# Minibinder design against the regulatory protein MerR

The target is the regulatory protein MerR from Actinomycetes, possibly a single domain of it.

Target sequence: MAVDKLDDEDYPAWTMGQAADALDVQPAFLRSLDAAEVVQAHRSSGGHRRYSRRQLRLAARVRELFDDGMTLAAAERIVRLEDELAASRAENADLRRRLGEQAESTETERED

Starting binder: PSIEEMMAILRNDPRLMREFEEFYRKAMADIPKEEVEAMSEEAKLELLSEFMFNFLRMHGVIQ

Backbone model:
């Protein structure tokens, strides 16, 4: 497995057992999230469930929300909003970086 | 809640029971029949109880 695949948070590197251990949940919980279509595991060539790092974070967050008494509908809504917020923050950071680089280029191209 | 209490909830709500049956089928879909047949009755009941608990929590029916 290439090192750059380990940096890809969508690469499905974890088995169900590894994911359950990392999250301190029963495998039945992960199967339940899959059956409810909240966290749908990738499948290996042998048909076994594999989870990405992003999916582990999602599963952990959903467990926390269930522990707080949220229904599935509420938990899904919250996670969607959290994901949208994270994406917006990342885009804002990238835009600010590009604007800073553009300002630098304009400055260096000026006469005097 | 006990397995008996969860069964009573599902028995008394046919819509919820139908949804649980689909959920259970999906959750069990990739477990080989040989593996299920090899499970003790106690292990089968424990697994069923875990799926009922997860399902009912997800739907806000139980804590």
């Amino acid at each position: 497995m290439a090192v750059d695949k380990l940096d890809d948070e969508d690469y499905p590197a974890w088995t169900m057992g590894q994911a359950a251990d990392a999250l301190d949940v029963q495998p039945a919980f992960l199967r339940s999230l899959d059956a409810a279509e909240v966290v749908q595991a990738h499948r290996s060539s042998g048909g076994h469930r594999r989870y990405s790092r992003r999916q582990l974070r999602l599963a952990a967050r959903v467990r926390e929300l269930f522990d707080d008494g949220m229904t599935l509908a509420a938990a899904e809504r919250i996670v969607r909003l959290e994901d949208e917020l994270a994406a917006s923050r990342a885009e804002n950071a990238d835009l600010r970086r590009r604007l800073g680089e553009q300002a630098e280029s304009t400055e260096t191209e000026r006469e005097d | 809640p006990s397995i008996e209490e969860m069964m009573a909830i599902l028995r008394n709500d046919p819509r919820l029971m139908r949804e649980f049956e689909e959920f259970y089928r999906k959750a069990m879909a990739d477990i080989p029949k040989e593996e299920v047949e090899a499970m003790s009755e106690e292990a089968k009941l424990e697994l069923l109880s875990e799926f009922m608990f997860n399902f009912l929590r997800m739907h806000g029916v139980i804590q």

Every structure here is modelled, and every statement about binding is a prediction from those models rather than a measurement.

## 1. N54D

Binder Asn54, in helix 4, rests against target Ser32 and forms a hydrogen bond with it. The predicted interaction with the target suffers badly in the N54D mutant, so the starting binder remains the parent sequence, the best design so far.

The mutant has no reliable modelled position on the target. Aspartate keeps asparagine's shape but lacks its hydrogen-bond donor, and its charge may be costly to bury here.

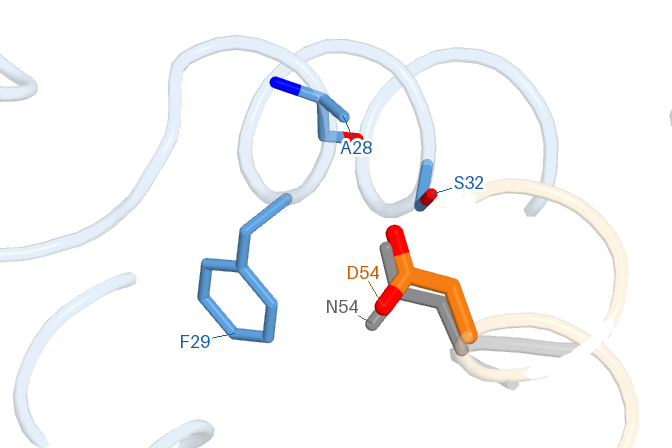
N54D overlaid on the parent's pose near target Ala28, Phe29 and Ser32, with the old side chain gray, the new one orange and target residues blue. Dashes in these pictures mark polar contacts in a single prediction; only those that persist from model to model count as bonds in the text.

## 2. R57S

Binder Arg57, in helix 4, lies against target Phe66, hydrogen-bonds to its backbone and forms a salt bridge with target Asp67. R57S leaves the binder's predicted hold on the target looser than that of the parent sequence, which is kept.

Ser57 makes no lasting contact with the target. It is probably too short to cover the aromatic ring.

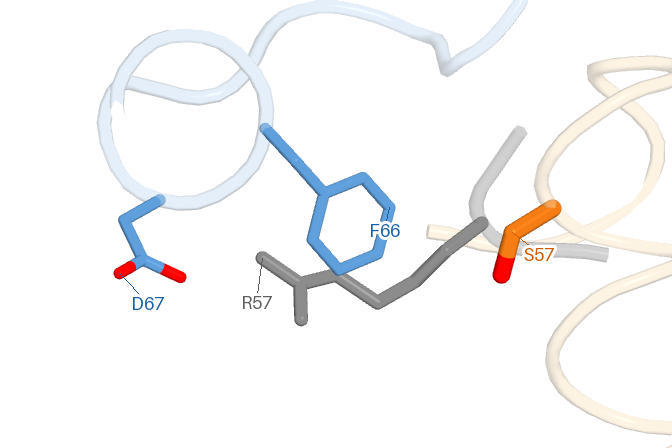
R57S beside target Phe66 and Asp67.

## 3. K26F

Binder Lys26, in helix 2, touches target Ala35 and pairs with target Glu37. Provided K26F is present, the binder's hold is expected to loosen sharply, and the substitution is dropped.

The model cannot place this mutant with confidence. A rigid, uncharged ring cannot form the salt bridge and may fit poorly on this polar patch.

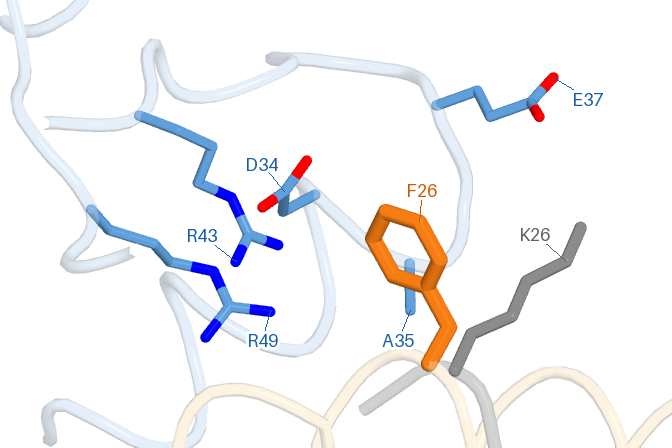
K26F with target Asp34, Ala35, Glu37, Arg43 and Arg49.

## 4. H59Q

Binder His59, in helix 4, only grazes target Thr71. With H59Q, the binder is predicted to bind less avidly, and the parent sequence stands.

Gln59 has no consistent partner on the target. So faint a lost contact does not readily explain the result.

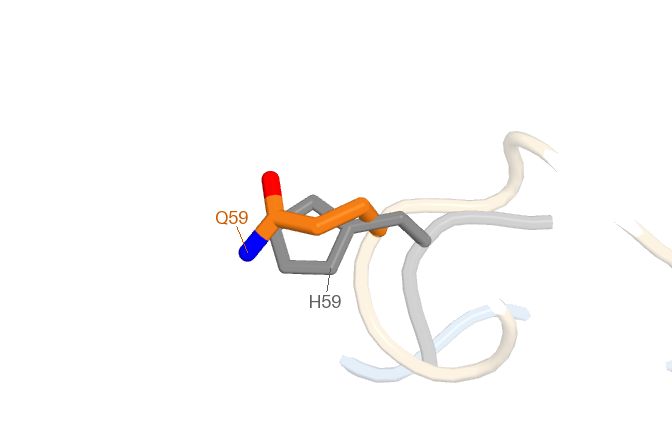
H59Q, with no target residue close enough to be drawn.

## 5. L47F/E50M

Both substitutions fall in binder helix 4, where Leu47 brushes target Ala28 and Glu50 sits against it. The modelled interaction between the target and the L47F/E50M mutant suffers, so neither is kept.

Met50 still meets target Ala28, while Phe47 finds no stable contact. The added hydrophobic surface seems to gain nothing, although the cost cannot be assigned to either substitution.

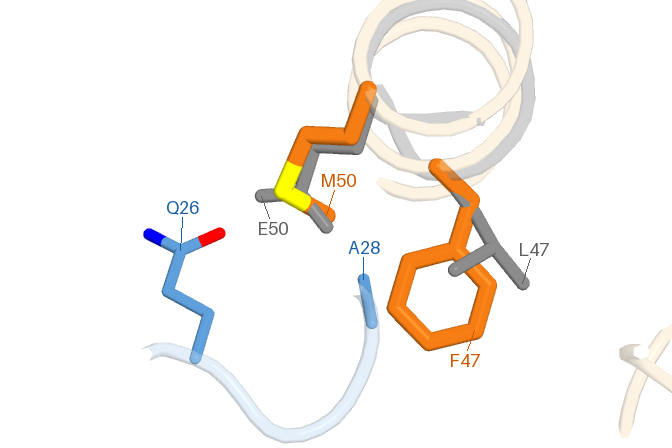
L47F/E50M near target Gln26 and Ala28.

## 6. D30S

Binder Asp30, in helix 2, forms salt bridges with target Arg31, Arg43 and Arg49. D30S leaves the predicted hold on the target tighter, and this mutant becomes the parent sequence.

Ser30 gives up the salt bridges and hydrogen-bonds to target Arg31, including through the backbone. An acid looks like the natural partner for an arginine cluster, but exposed ion pairs compete with water. A small neutral residue may settle against target Arg31 at less cost.

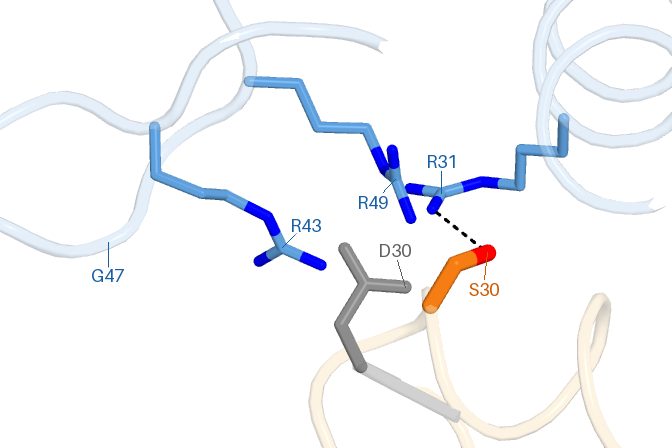
D30S with target Arg31, Arg43, Gly47 and Arg49.

## 7. N54W

Binder Asn54 still touches and hydrogen-bonds to target Ser32. Provided N54W is present, the binder's grip is expected to hold about level, and the parent sequence keeps its asparagine.

Trp54 spreads across target Phe29, Ser32, Arg63 and Phe66. The hydrogen bond disappears, as does the salt bridge between binder Arg57 and target Asp67. Broader packing plausibly offsets these polar losses, which suggests that the site has room for a large ring.

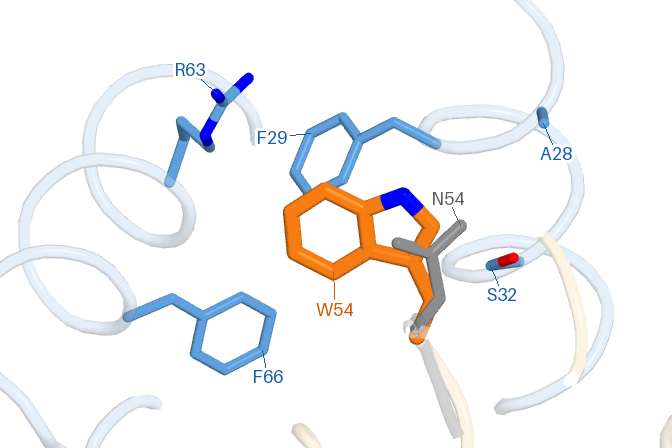
N54W among target Ala28, Phe29, Ser32, Arg63 and Phe66.

## 8. I31A

Binder Ile31, in the loop after helix 2, leans on target Arg31. With I31A, the binder is predicted to bind far less avidly, and isoleucine stays.

Ala31 hardly reaches the arginine, and neighbouring binder Ser30 trades its hydrogen bonds to target Arg31 for a bond to target Arg49. The larger side chain probably steadies target Arg31 where the serine can engage it.

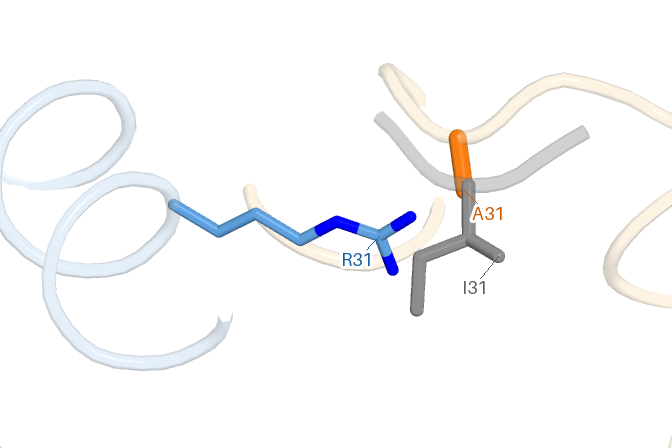
I31A beside target Arg31.

## 9. R57I

In the current parent sequence, binder Arg57 covers target Phe66 and pairs with target Asp67. The predicted interaction with the target benefits from R57I, which is carried forward alongside D30S.

Ile57 keeps the contact with target Phe66 and has no salt bridge. Serine lost both and fared worse, so nonpolar cover for the ring appears to matter more than charge. Isoleucine can supply it with a shorter, less flexible side chain.

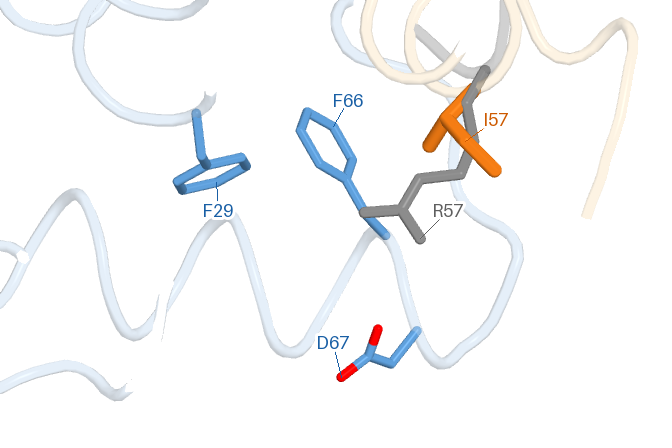
R57I with target Phe29, Phe66 and Asp67.

## 10. I31A

The alanine substitution is now made in the D30S/R57I background, where binder Ile31 still lies against target Arg31. I31A leaves the predicted hold much looser than that of the parent sequence and is again discarded.

This time no dependable binding arrangement emerges. The gain at binder position 57 apparently cannot compensate for trimming this side chain.

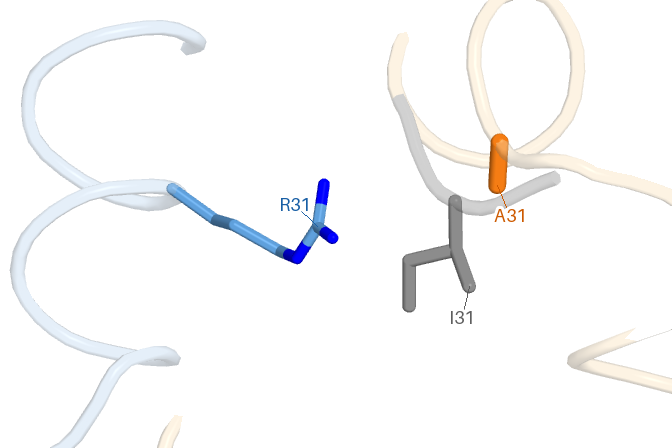
I31A overlaid on the parent's pose beside target Arg31.

## 11. S30W/Q63H

Binder Ser30 hydrogen-bonds to target Arg31, with backbone bonds linking it to both that residue and target Arg49. Gln63, at the binder's C-terminus, skims target Gly69. Provided S30W/Q63H is present, the hold is expected to loosen greatly, and neither substitution is retained.

The mutant's placement is uncertain. Tryptophan could crowd the target's arginines, but its effect cannot be separated from that of the histidine.

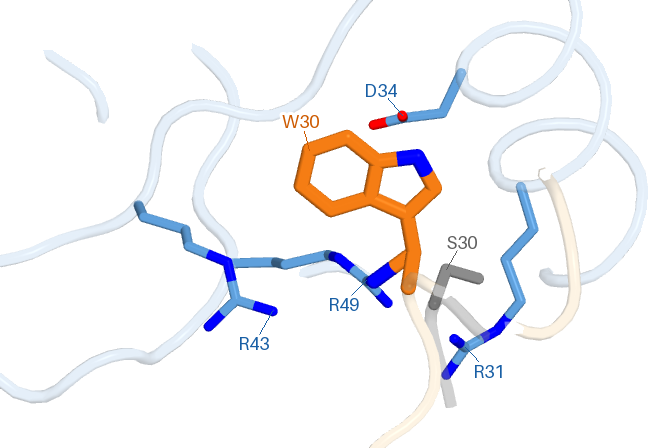
S30W with target Arg31, Asp34, Arg43 and Arg49.

## 12. I31E

Binder Ile31 offers target Arg31 a purely nonpolar contact. With I31E, the binder is predicted to bind less avidly, so the parent sequence is unchanged.

Glu31 stays against target Arg31 and forms salt bridges with it and with target Arg49. However, binder Ser30 loses its bonds to target Arg31 and gains a backbone bond to target Arg43, while binder Phe51 comes away from target Ala28. The new ion pairs seem not to repay the disturbance around them.

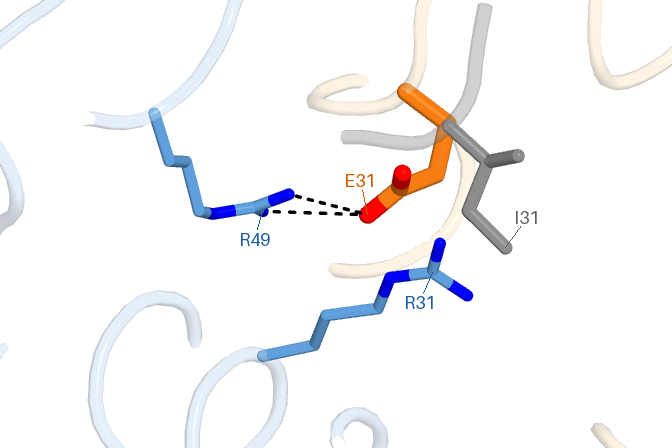
I31E with target Arg31 and Arg49.

## 13. I31V/K33E

Binder Ile31 rests on target Arg31, whereas binder Lys33, in helix 3, has no regular contact with the target. The modelled interaction benefits in the I31V/K33E mutant, and both substitutions enter the parent sequence.

Val31 preserves the contact with the arginine, and Glu33 likewise has no regular partner. Valine keeps isoleucine's branched, nonpolar character, and the charge reversal might suit the arginine-rich surface from a distance. The contacts do not explain the gain, and neither substitution can be credited alone.

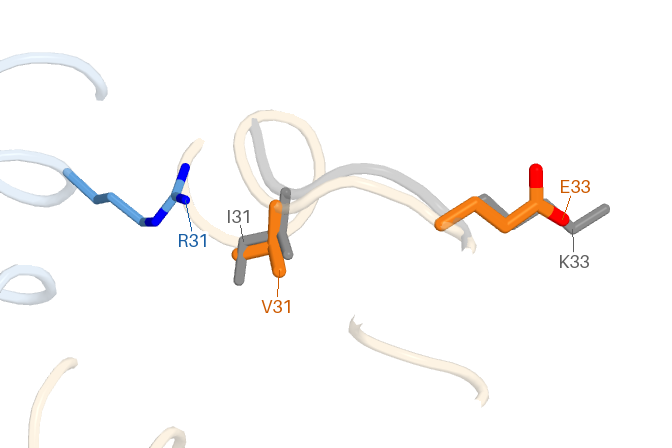
I31V/K33E near target Arg31.

## 14. S30D

Binder Ser30 hydrogen-bonds to target Arg31, and this substitution restores the starting aspartate. S30D leaves the predicted hold far looser than that of the parent sequence, so serine stays.

The salt bridges to target Arg31, Arg43 and Arg49 return. Binder Ala27 gains a backbone hydrogen bond and packing with target Arg31, but binder Val31 loses touch with it. Aspartate may draw the arginine away from its nonpolar support. Serine is now preferred in two different backgrounds.

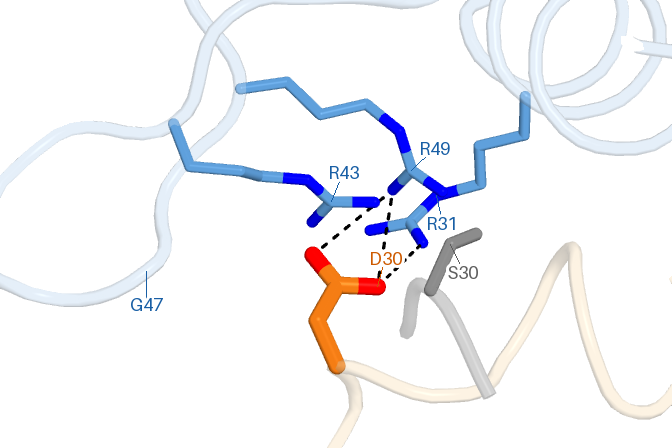
S30D with target Arg31, Arg43, Gly47 and Arg49.

## 15. N54Q

Binder Asn54 now nestles against target Phe29 and Ser32 and hydrogen-bonds to the serine. Provided N54Q is present, the hold is expected to loosen drastically, and the substitution is set aside.

The model settles on no trustworthy complex. Size alone is an unlikely cause, since tryptophan was tolerated in an earlier parent. The extra methylene may misplace the amide without supplying a ring's compensating packing.

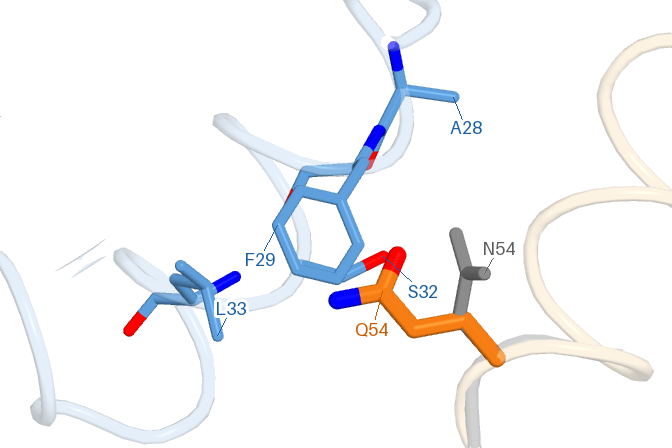
N54Q overlaid on the parent's pose near target Ala28, Phe29, Ser32 and Leu33.

## 16. M58L

Binder Met58, in helix 4, sits among target Ser32, Leu33, Ala36, Phe66 and Leu72, and its backbone hydrogen-bonds to that of target Leu72. With M58L, the binder is predicted to bind much less avidly, and methionine is retained.

The mutant cannot be docked convincingly. Leucine is also hydrophobic, so shape is the likely problem: its branched side chain may not follow a pocket that suits slender, flexible methionine.

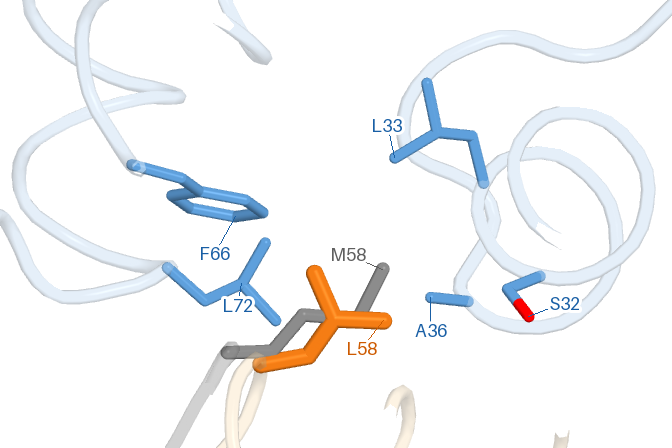
M58L among target Ser32, Leu33, Ala36, Phe66 and Leu72.

## 17. F51Y

Binder Phe51, in helix 4, lies across target Ala28 and Arg31. The predicted interaction with the target suffers heavily in the F51Y mutant, which is not taken further.

Its position on the target is poorly defined. Tyrosine adds only a hydroxyl, which may lack room or a hydrogen-bond partner here.

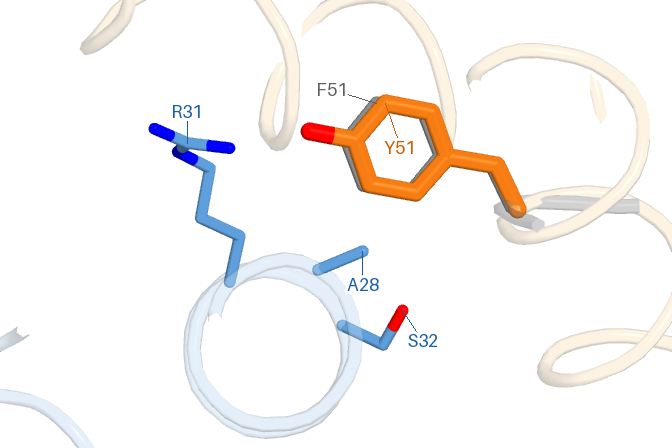
F51Y with target Ala28, Arg31 and Ser32.

## 18. V31W/E50S

Binder Val31 touches target Arg31, and binder Glu50 touches target Ala28. V31W/E50S leaves the modelled hold a great deal looser, and the parent sequence stands.

Trp31 still meets the arginine, but Ser50 scarcely reaches target Ala28. Binder Ser30 switches its hydrogen bonding from target Arg31 to target Arg49, as it did with I31A. A poor fit at binder position 31 is plausible, although the shortened side chain at 50 may share the blame.

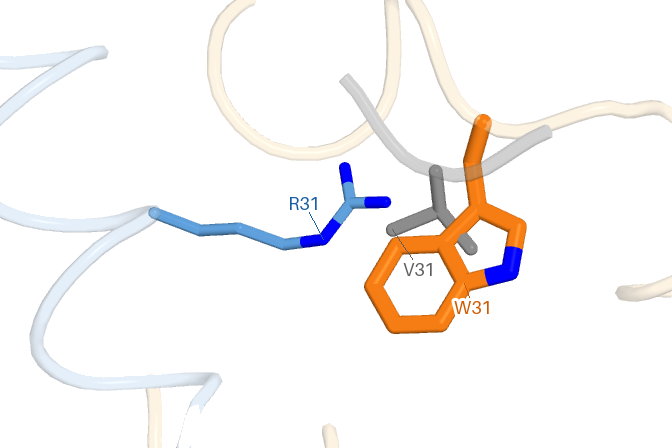
V31W beside target Arg31.

## 19. L47K

Binder Leu47 makes only a glancing contact with target Ala28. Provided L47K is present, the hold is expected to loosen severely, so leucine stays.

No credible bound arrangement is found, and the faint original contact does not account for this. Leucine may support the binder's own fold, or the added positive charge may be unwelcome near the target's arginines.

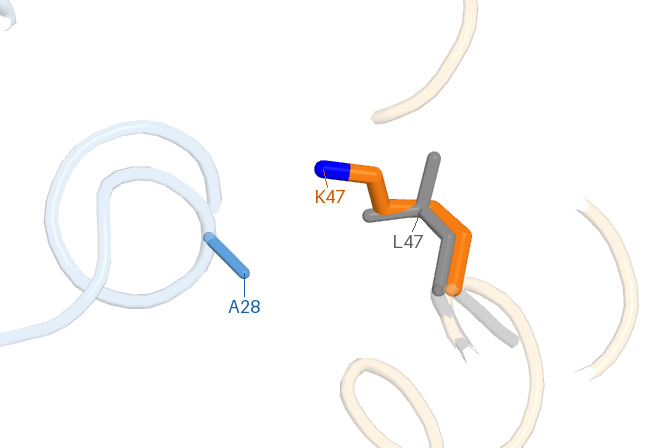
L47K overlaid on the parent's pose near target Ala28.

## The best design

The best design carries D30S/I31V/K33E/R57I. It is predicted to bind far better than the starting binder, and its interface is modelled with confidence.

Final binder: PSIEEMMAILRNDPRLMREFEEFYRKAMASVPEEEVEAMSEEAKLELLSEFMFNFLIMHGVIQ

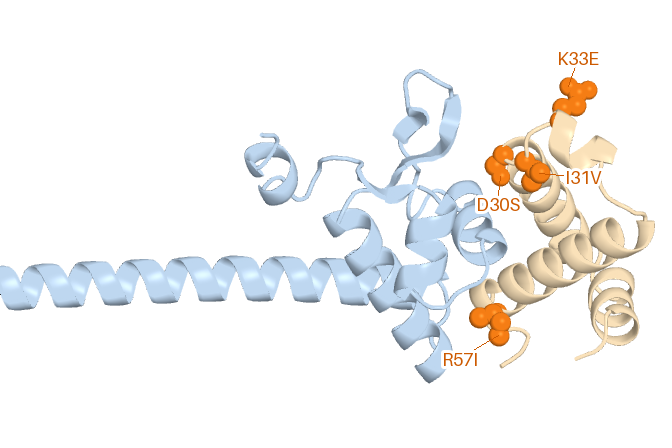
The whole final complex, with the target pale blue, the binder pale orange and the side chains that differ from the start as orange spheres.

## What the target wants from a binder

Along binder helix 4, the predictions favor closely fitted, mostly nonpolar side chains. These are methionine at 58 for the pocket around target Leu33, Phe66 and Leu72, isoleucine at 57 over target Phe66, and phenylalanine at 51 against target Ala28 and Arg31. Binder position 54 suits asparagine bonded to target Ser32, with tryptophan about equal in the one background tried.

Around target Arg31, they favor serine at binder position 30 and a branched nonpolar residue, valine or isoleucine, at 31. Binder Lys26 is best kept for its salt bridge to target Glu37. Binder Phe23, against target Ser32 and Ala35, and binder Glu50, against target Ala28, complete the interface, though neither was varied alone.

The predictions argue against acids at binder positions 30 and 31, despite the salt bridges they form, and against shrinking 31 to alanine or 57 to serine. They also disfavor the seemingly conservative N54D, N54Q, M58L and F51Y, and replacing binder Leu47 with lysine or His59 with glutamine, even though those two residues hardly meet the target.